The target is an LSM domain-containing protein from Enterococcus: MDLRKYIGKLVKIIDNDQKEWIGKAVSVDLAINYDDVVYDSLDLKIAGRDGIVAFPEDEIKFIQILK

The starting design is an 89-residue minibinder: MTPLERFRELGDEAARQLKREGQRIVRIKVLEMPAPPGIIALRIYFIFHPDVDLFRSIDASGGSRDRLKAAARQYPNVEISLQFIRADN

The two are predicted to dock like this:
């Protein structure tokens, strides 16, 4: 999956727990920046939430561009 | 002590406090990020256990997040950002 195509887009992600997350994809973090994560991650800014929520590629069960 | 060293201490302390509160956090990690001259940019990673409810774990971290932000305000040239992720094992 090419995570970079989502940067700048409002997306919906369904994670491995079937939870729905809606937010603006703001960046991709490379796995080489983490000891505990094997996959690159898509970083979402979710309205009303503090900070960035990162989704490793293997935790993205479904992703859809909304706008 | 550098701001990076200080925030690593604060992150470790926050992780211990979250564990005392029953949260399943692996660690809090602090990395220095590229920044404009004169700015120290620190990214603070809350790394939770792989099987947590991430939404609930983030919500439960509010006190720790507030303390880290308060500490950052004591440094005129430090900017922090918070990132939340589940570990992969």
């Amino acid at each position: 999956m090419d995570l970079r195509k989502y940067i700048g887009k409002l997306v919906k992600i369904i994670d491995n727990d079937q939870k729905e997350w809606i937010g603006k994809a703001v960046s991709v973090d490379l796995a080489i920046n983490y000891d505990d994560v094997v996959y690159d991650s898509l970083d979402l800014k979710i309205a009303g939430r503090d900070g960035i929520v990162a989704f490793p590629e293997d935790e993205i069960k479904f992703i859809q561009i909304l706008k | 002590m550098t701001p990076l060293e200080r925030f690593r201490e604060l992150g470790d302390e926050a992780a211990r406090q979250l564990k005392r509160e029953g949260q399943r956090i692996v660690r809090i990690k602090v990395l220095e990020m590229p920044a404009p001259p004169g700015i120290i940019a620190l990214r603070i990673y809350f790394i939770f256990h792989p099987d947590v409810d991430l939404f609930r774990s983030i919500d439960a971290s509010g006190g720790s997040r507030d303390r880290l932000k308060a500490a950052a305000r004591q440094y005129p040239n430090v900017e922090i950002s918070l990132q939340f992720i589940r570990a992969d094992n």

At the site, the binder's third strand pairs with the target's backbone at Ile52 and Ala54. Around this strand the target offers nonpolar surface at Trp21, Tyr34, Val37, Val53 and Pro56, many acidic residues, and the basic Lys19 and Arg49. All structures and shifts in binding here are computed, with no experiment to verify them. Each variant makes substitutions in the template, meaning the best binder design so far.

What happens with p.Arg86Val and p.Asp88Glu? Binder Arg86, on the third strand, forms salt bridges with target Asp15, Asp17 and Glu59. In the following loop, Asp88 bonds backbone to backbone with target Asp36, touches Val37 and Val38, and lies near the like-charged Asp58.

Result: The variant is far less likely to bind, by the model, and has no reliable placement. Removing a positive charge from an acidic patch is a plausible cause, though the substitutions are not separated.

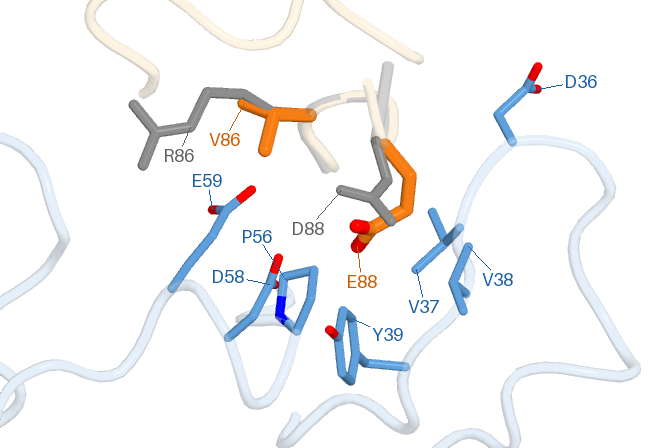
Substitutions p.Arg86Val and p.Asp88Glu are overlaid on the template's pose, with old side chains gray, new ones orange, and target residues, including Val37, Asp58 and Glu59, blue. The close-ups each come from a single predicted structure, whose polar contacts are dashed; the text counts only contacts that most of the models share.

What about p.Leu82Phe with p.Asp88Ser? Binder Leu82, on the third strand, shares a backbone hydrogen bond with target Ile52, while binder Asp88 lies along the target's Asp36 to Val38 loop.

Result: This is a far better predicted binder and becomes the template. Phe82 keeps the strand pairing and rests against target Asp50. Ser88 keeps the loop contacts and adds a hydrogen bond to the backbone of target Val38, although binder Arg43 loses its salt bridge to target Asp29. Added packing, the new bond and relief of repulsion from target Asp58 may all contribute.

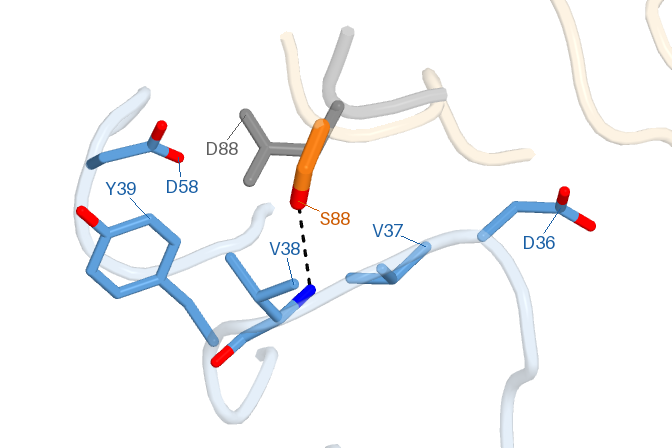
Substitution p.Asp88Ser is shown beside target Asp36, Val38 and Asp58.

How does the template take p.Ile58Asp and p.Phe84Met? Binder Ile58, on the second helix, touches target Trp21 and Val53. Binder Phe84, on the third strand, covers target Gly51 and pairs with the backbone of Ile52 and Ala54.

Result: The pair is predicted to be severely damaging, and no dependable complex emerges. Burying a charge against nonpolar surface is probably costly, and losing the aromatic ring may be too.

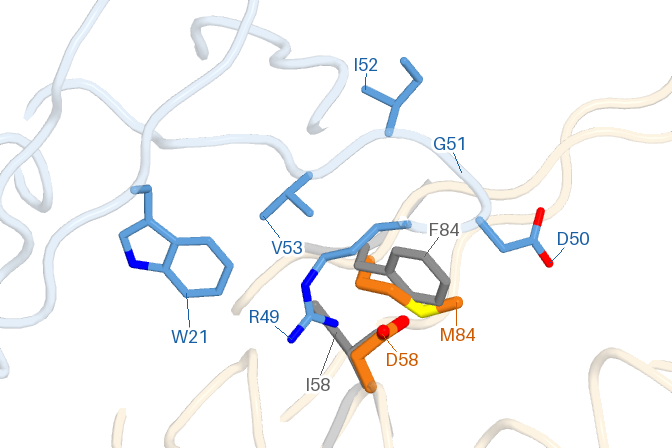
Substitutions p.Ile58Asp and p.Phe84Met are laid onto the template's pose near target Trp21, Gly51 and Val53.

What follows from p.Phe84Val with p.Ala87Leu? The binder's ring lies on target Gly51, and its loop residue Ala87 touches target Asp36.

Result: The model finds binding much less likely and cannot place the variant with confidence. Valine may be too short to replace the ring, or leucine may crowd the loop.

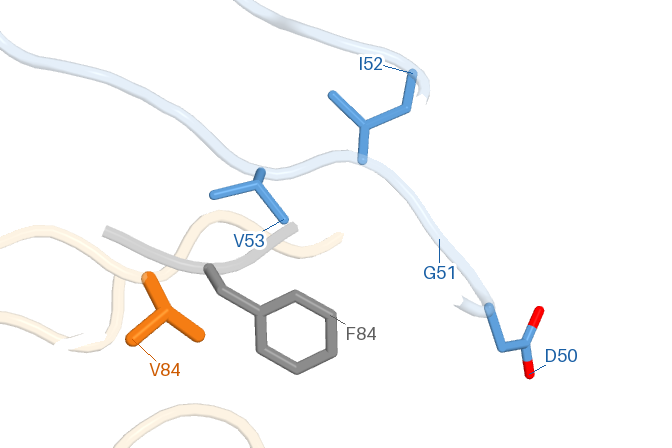
Substitution p.Phe84Val appears with target Asp50 through Val53.

Does p.Leu31Met change anything? Binder Leu31, on the first strand, has no consistent contact with the target.

Result: It is predicted to be tolerated, with essentially no change, and the template stays. Methionine finds no lasting partner either, which probably explains the outcome.

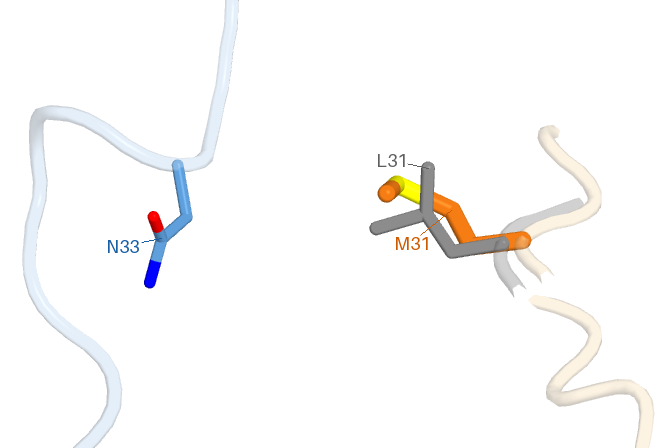
Substitution p.Leu31Met is drawn with target Asn33.

What does p.Phe84Ser do alone? It replaces the binder's ring over target Gly51 with a small polar group.

Result: The variant is a much poorer predicted binder, without a settled position on the target. Serine can make the same backbone bonds, so the ring's packing presumably helps hold the paired strand in place.

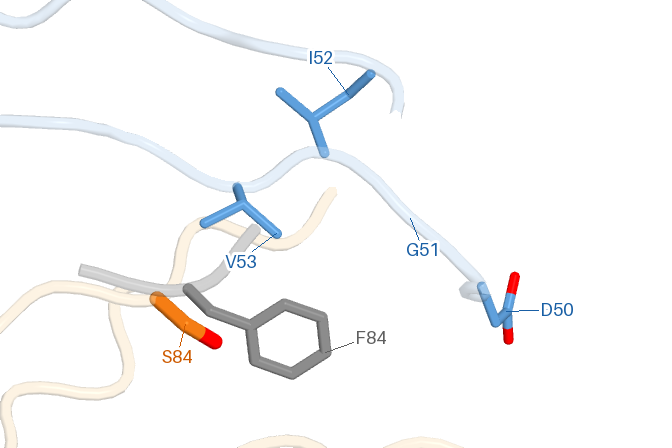
Substitution p.Phe84Ser is seen against target Gly51, Ile52 and Val53.

How does p.Lys69Arg compare? Binder Lys69, on the second helix, forms a salt bridge with target Asp50.

Result: By the model, binding is about as likely as before, and lysine stays. Arginine preserves the bridge, suggesting that either positive side chain serves, although binder Phe82 loses contact with target Asp50.

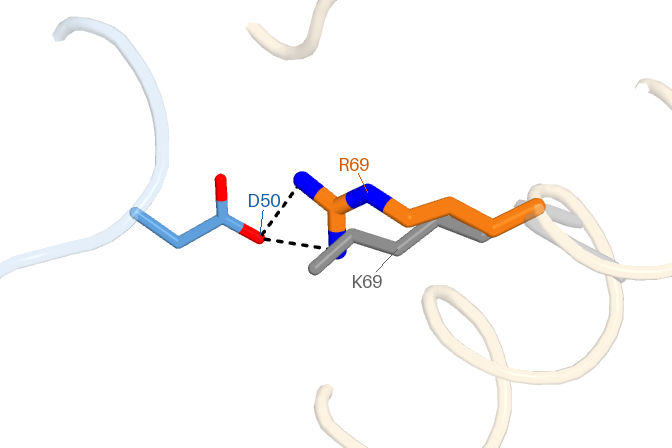
Substitution p.Lys69Arg faces target Asp50.

What should we expect from p.Ile47Val and p.Arg86Pro? Binder Ile47, on the second strand, touches target Asp36, and binder Arg86 pairs with target Asp15, Asp17 and Glu59.

Result: Together they are predicted to be highly damaging. Val47 still reaches target Asp36, but binder Ala87 no longer does, and Pro86 merely rests on target Pro56. The lost salt bridges are a likely cause, and proline, which lacks a backbone amide hydrogen, may also distort the strand.

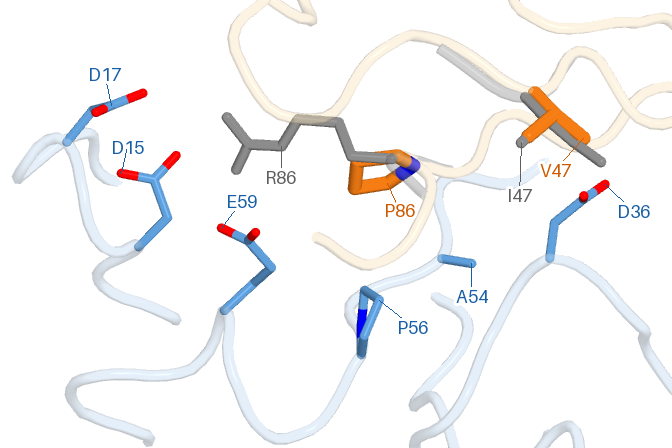
Substitutions p.Ile47Val and p.Arg86Pro appear with target Asp15, Asp17, Asp36, Pro56 and Glu59.

And what of p.Phe84Leu with p.Ile85Val? Binder Phe84 meets target Gly51, while its strand neighbor Ile85 nestles among target Tyr34, Val37, Ala54 and Pro56.

Result: Binding is far less likely, by the model, which yields no trustworthy arrangement. Both replacements are nonpolar but smaller, so size and shape seem to matter in at least one position.

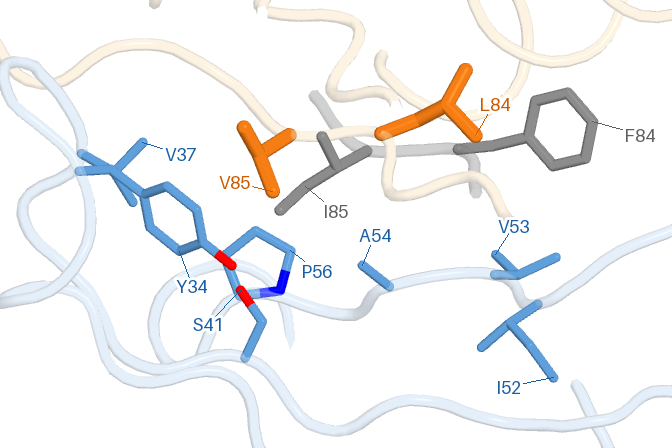
Substitutions p.Phe84Leu and p.Ile85Val are shown among target Tyr34, Val37, Ile52, Ala54 and Pro56.

How does p.Ile85His fare? The binder's isoleucine occupies that same patch of target Tyr34, Val37, Ala54 and Pro56.

Result: This is a poorer predicted binder. His85 retains only target Ala54. Binder Gln83 loses its hydrogen bond to target Asp43, and binder Ser88 its packing against target Val38, though binder Arg27 gains a salt bridge to target Asp35. A flat, polar ring probably fits this patch less well than a branched hydrocarbon.

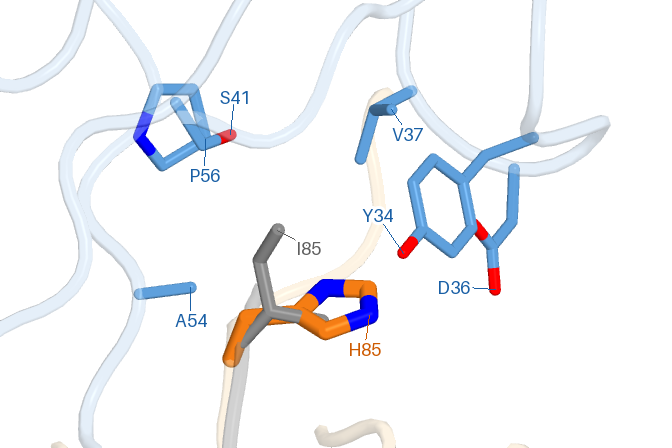
Substitution p.Ile85His is drawn with target Tyr34, Val37, Ala54 and Pro56.

What is the effect of p.Ser88Ile? Binder Ser88 touches target Val37 and Val38 and hydrogen-bonds to the backbone of Asp36 and Val38.

Result: The substitution is predicted to be very damaging, leaving the binding geometry uncertain. Isoleucine has no hydroxyl to offer, and its bulk may not fit so close to the target's loop.

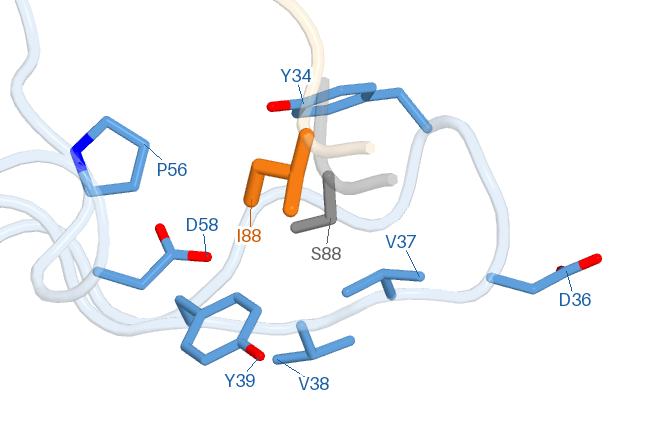
Substitution p.Ser88Ile lies alongside target Asp36, Val37 and Val38.

Does the extra length in p.Asp59Glu matter? Binder Asp59, on the second helix, makes a salt bridge with target Arg49.

Result: The variant is a comparable predicted binder and is not carried forward. The glutamate only grazes target Arg49, which suggests that this particular bridge contributes little.

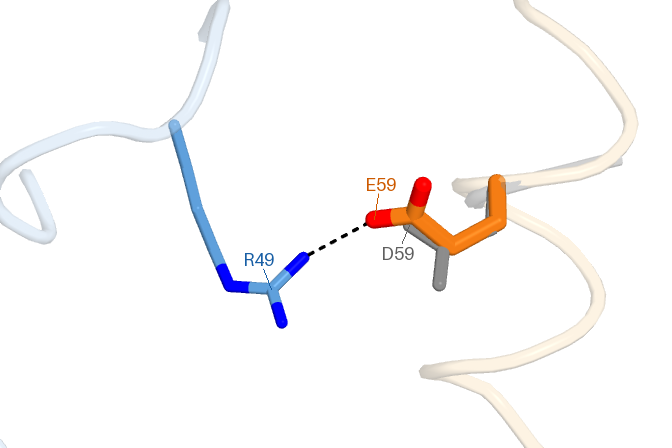
Substitution p.Asp59Glu is shown near target Arg49.

Where do p.Asp53Lys and p.Arg65Ser lead? Binder Asp53, in a loop, forms a salt bridge with target Lys19, and binder Arg65, on the second helix, does so with target Asp50.

Result: The variant is much less likely to bind, by the model, and no clear docking is found. One substitution would set like charges together and the other removes an attraction, so either could be responsible.

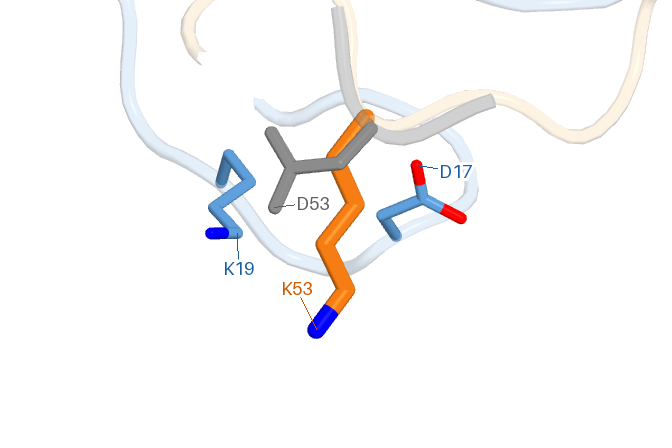
Substitution p.Asp53Lys is superimposed on the template's pose beside target Asp17 and Lys19.

What if we combine p.Leu31His and p.Arg65Tyr? Binder Leu31 has no regular partner, whereas binder Arg65 pairs its charge with target Asp50.

Result: The combination gives a far poorer predicted binder. His31 just brushes target Asn33, and Tyr65 lies against target Asp50 with a hydrogen bond replacing the salt bridge. Binder Leu54 gains contact with target Val53, but binder Phe82 and Phe84 lose their packing on target Asp50 and Gly51. The missing charge and disturbed packing may explain this, though neither substitution is tested alone.

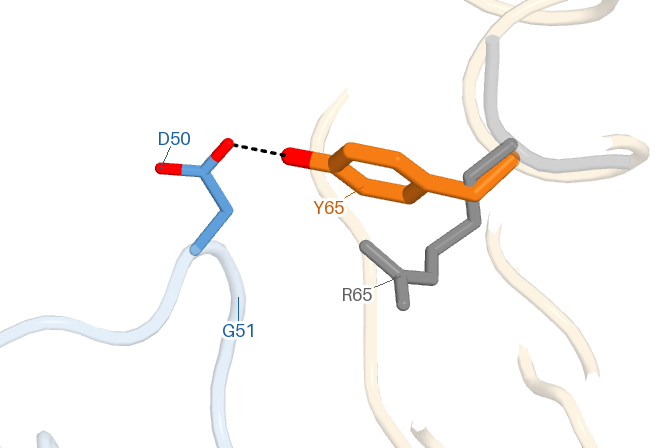
Substitution p.Arg65Tyr appears with target Asp50 and Gly51.

What comes of p.Tyr45Val? Binder Tyr45, on the second strand, leans against target Tyr34.

Result: It is predicted to be advantageous, and this variant becomes the template. Val45 still touches target Tyr34, and binder Arg43 regains its salt bridge with target Asp29. Valine suits strands, and its smaller size may leave room for the nearby arginine to reach its partner.

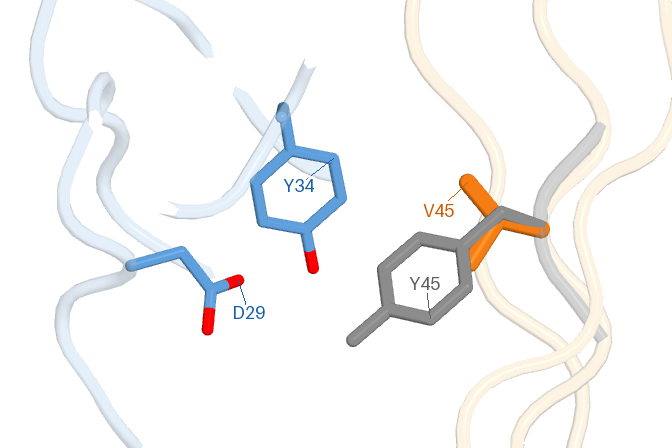
Substitution p.Tyr45Val is seen with target Asp29 and Tyr34.

How does this template respond to p.Leu54Val and p.Ile58Gln? On the binder's second helix, Leu54 touches target Trp21, and Ile58 touches target Val53.

Result: By the model, binding becomes far less likely. Val54 contacts target Trp21 and Val53, while Gln58 hydrogen-bonds to target Arg49 and the Asp50 backbone. Binder Arg43 and Phe55 gain contacts with target Asp43 and Ile46 respectively, but binder Phe84 and Arg86 lose packing against target Gly51 and Glu59. The new contacts apparently fail to compensate for altered nonpolar packing beside the paired strands.

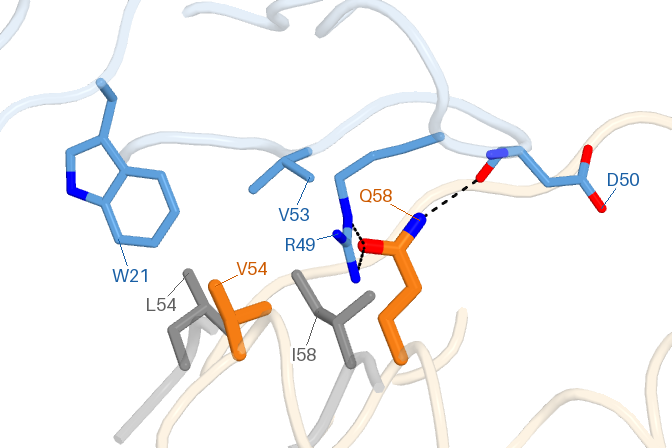
Substitutions p.Leu54Val and p.Ile58Gln face target Trp21, Arg49, Asp50 and Val53.

What does p.Phe84Val do by itself? Binder Phe84 still covers target Gly51 and bonds to the backbone of Ile52 and Ala54.

Result: It is predicted to be strongly damaging, with no convincing bound structure. Since valine, like serine, falls short here, a nonpolar, strand-favoring residue seems insufficient. A broad ring probably suits the open surface over a glycine.

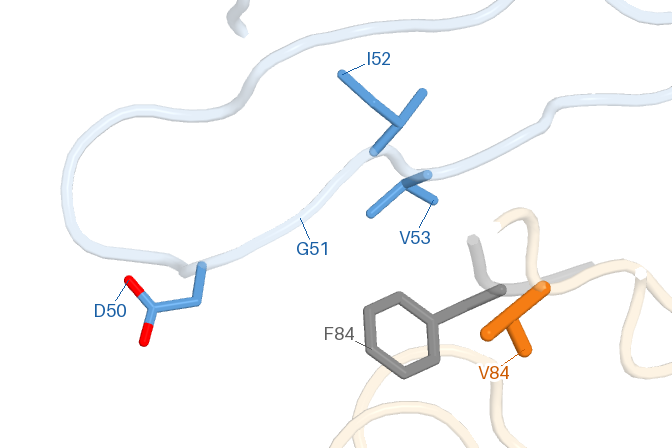
Substitution p.Phe84Val is drawn beside target Gly51, Ile52 and Val53.

What happens with p.Leu31Met and p.Phe55Glu? In this template binder Leu31 touches target Tyr34, and binder Phe55, on the second helix, lies against target Trp21 and Arg49.

Result: The variant is more likely to bind, by the model, and becomes the template. Met31 keeps the contact with target Tyr34, while Glu55 retains the ring's partners and adds a salt bridge to target Arg49. That bridge is a plausible explanation, but methionine was neutral only in an earlier template, where it lacked a steady contact, so it may contribute here.

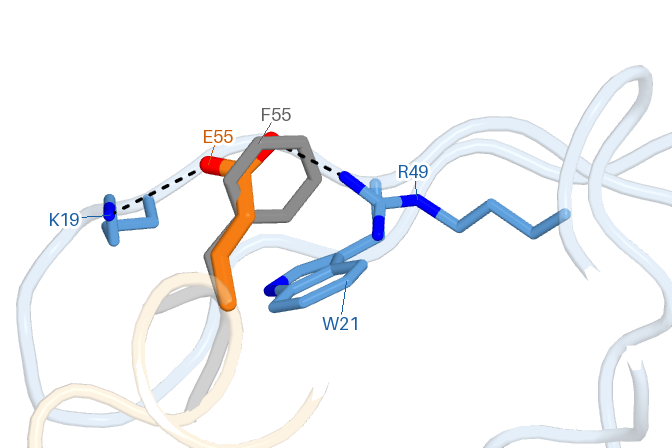
Substitution p.Phe55Glu is shown with target Lys19, Trp21 and Arg49.

This variant is the best overall and a far better predicted binder than the start, with a confidently modelled interface. It carries p.Leu31Met, p.Tyr45Val, p.Phe55Glu, p.Leu82Phe and p.Asp88Ser.

Its sequence is: MTPLERFRELGDEAARQLKREGQRIVRIKVMEMPAPPGIIALRIVFIFHPDVDLERSIDASGGSRDRLKAAARQYPNVEISFQFIRASN

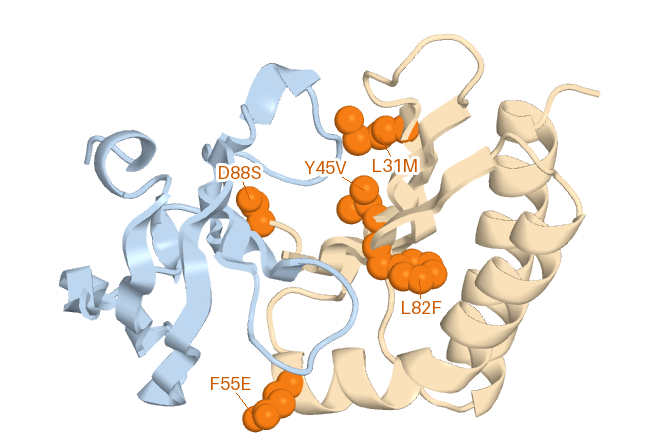
The whole final complex shows the target in pale blue and the binder in pale orange, with side chains that differ from the start as orange spheres.

What, then, does this target want? The predictions favor a binder strand paired with target Ile52 and Ala54, carrying phenylalanine at binder position 84 and a branched nonpolar residue such as isoleucine at 85, followed by a small hydrogen-bonding serine at 88. They also prefer compact valine to tyrosine at 45. On the less certain evidence of paired substitutions, they favor binder Phe82, Arg86 facing the acidic patch, and nonpolar Leu54 and Ile58 against target Trp21 and Val53.

Around this core, the favored designs match charges: acidic binder residues at 53 and 55 face target Lys19 and Arg49, and basic ones at 65 and 69 face target Asp50. Conservative substitutions at binder positions 31, 59 and 69 appear tolerated. The predictions argue against shrinking the side chain at 84, putting a polar ring at 85 or a bulky nonpolar group at 88 and, more tentatively, against making 58 polar or giving up the complementary charges at 53, 65 and 86.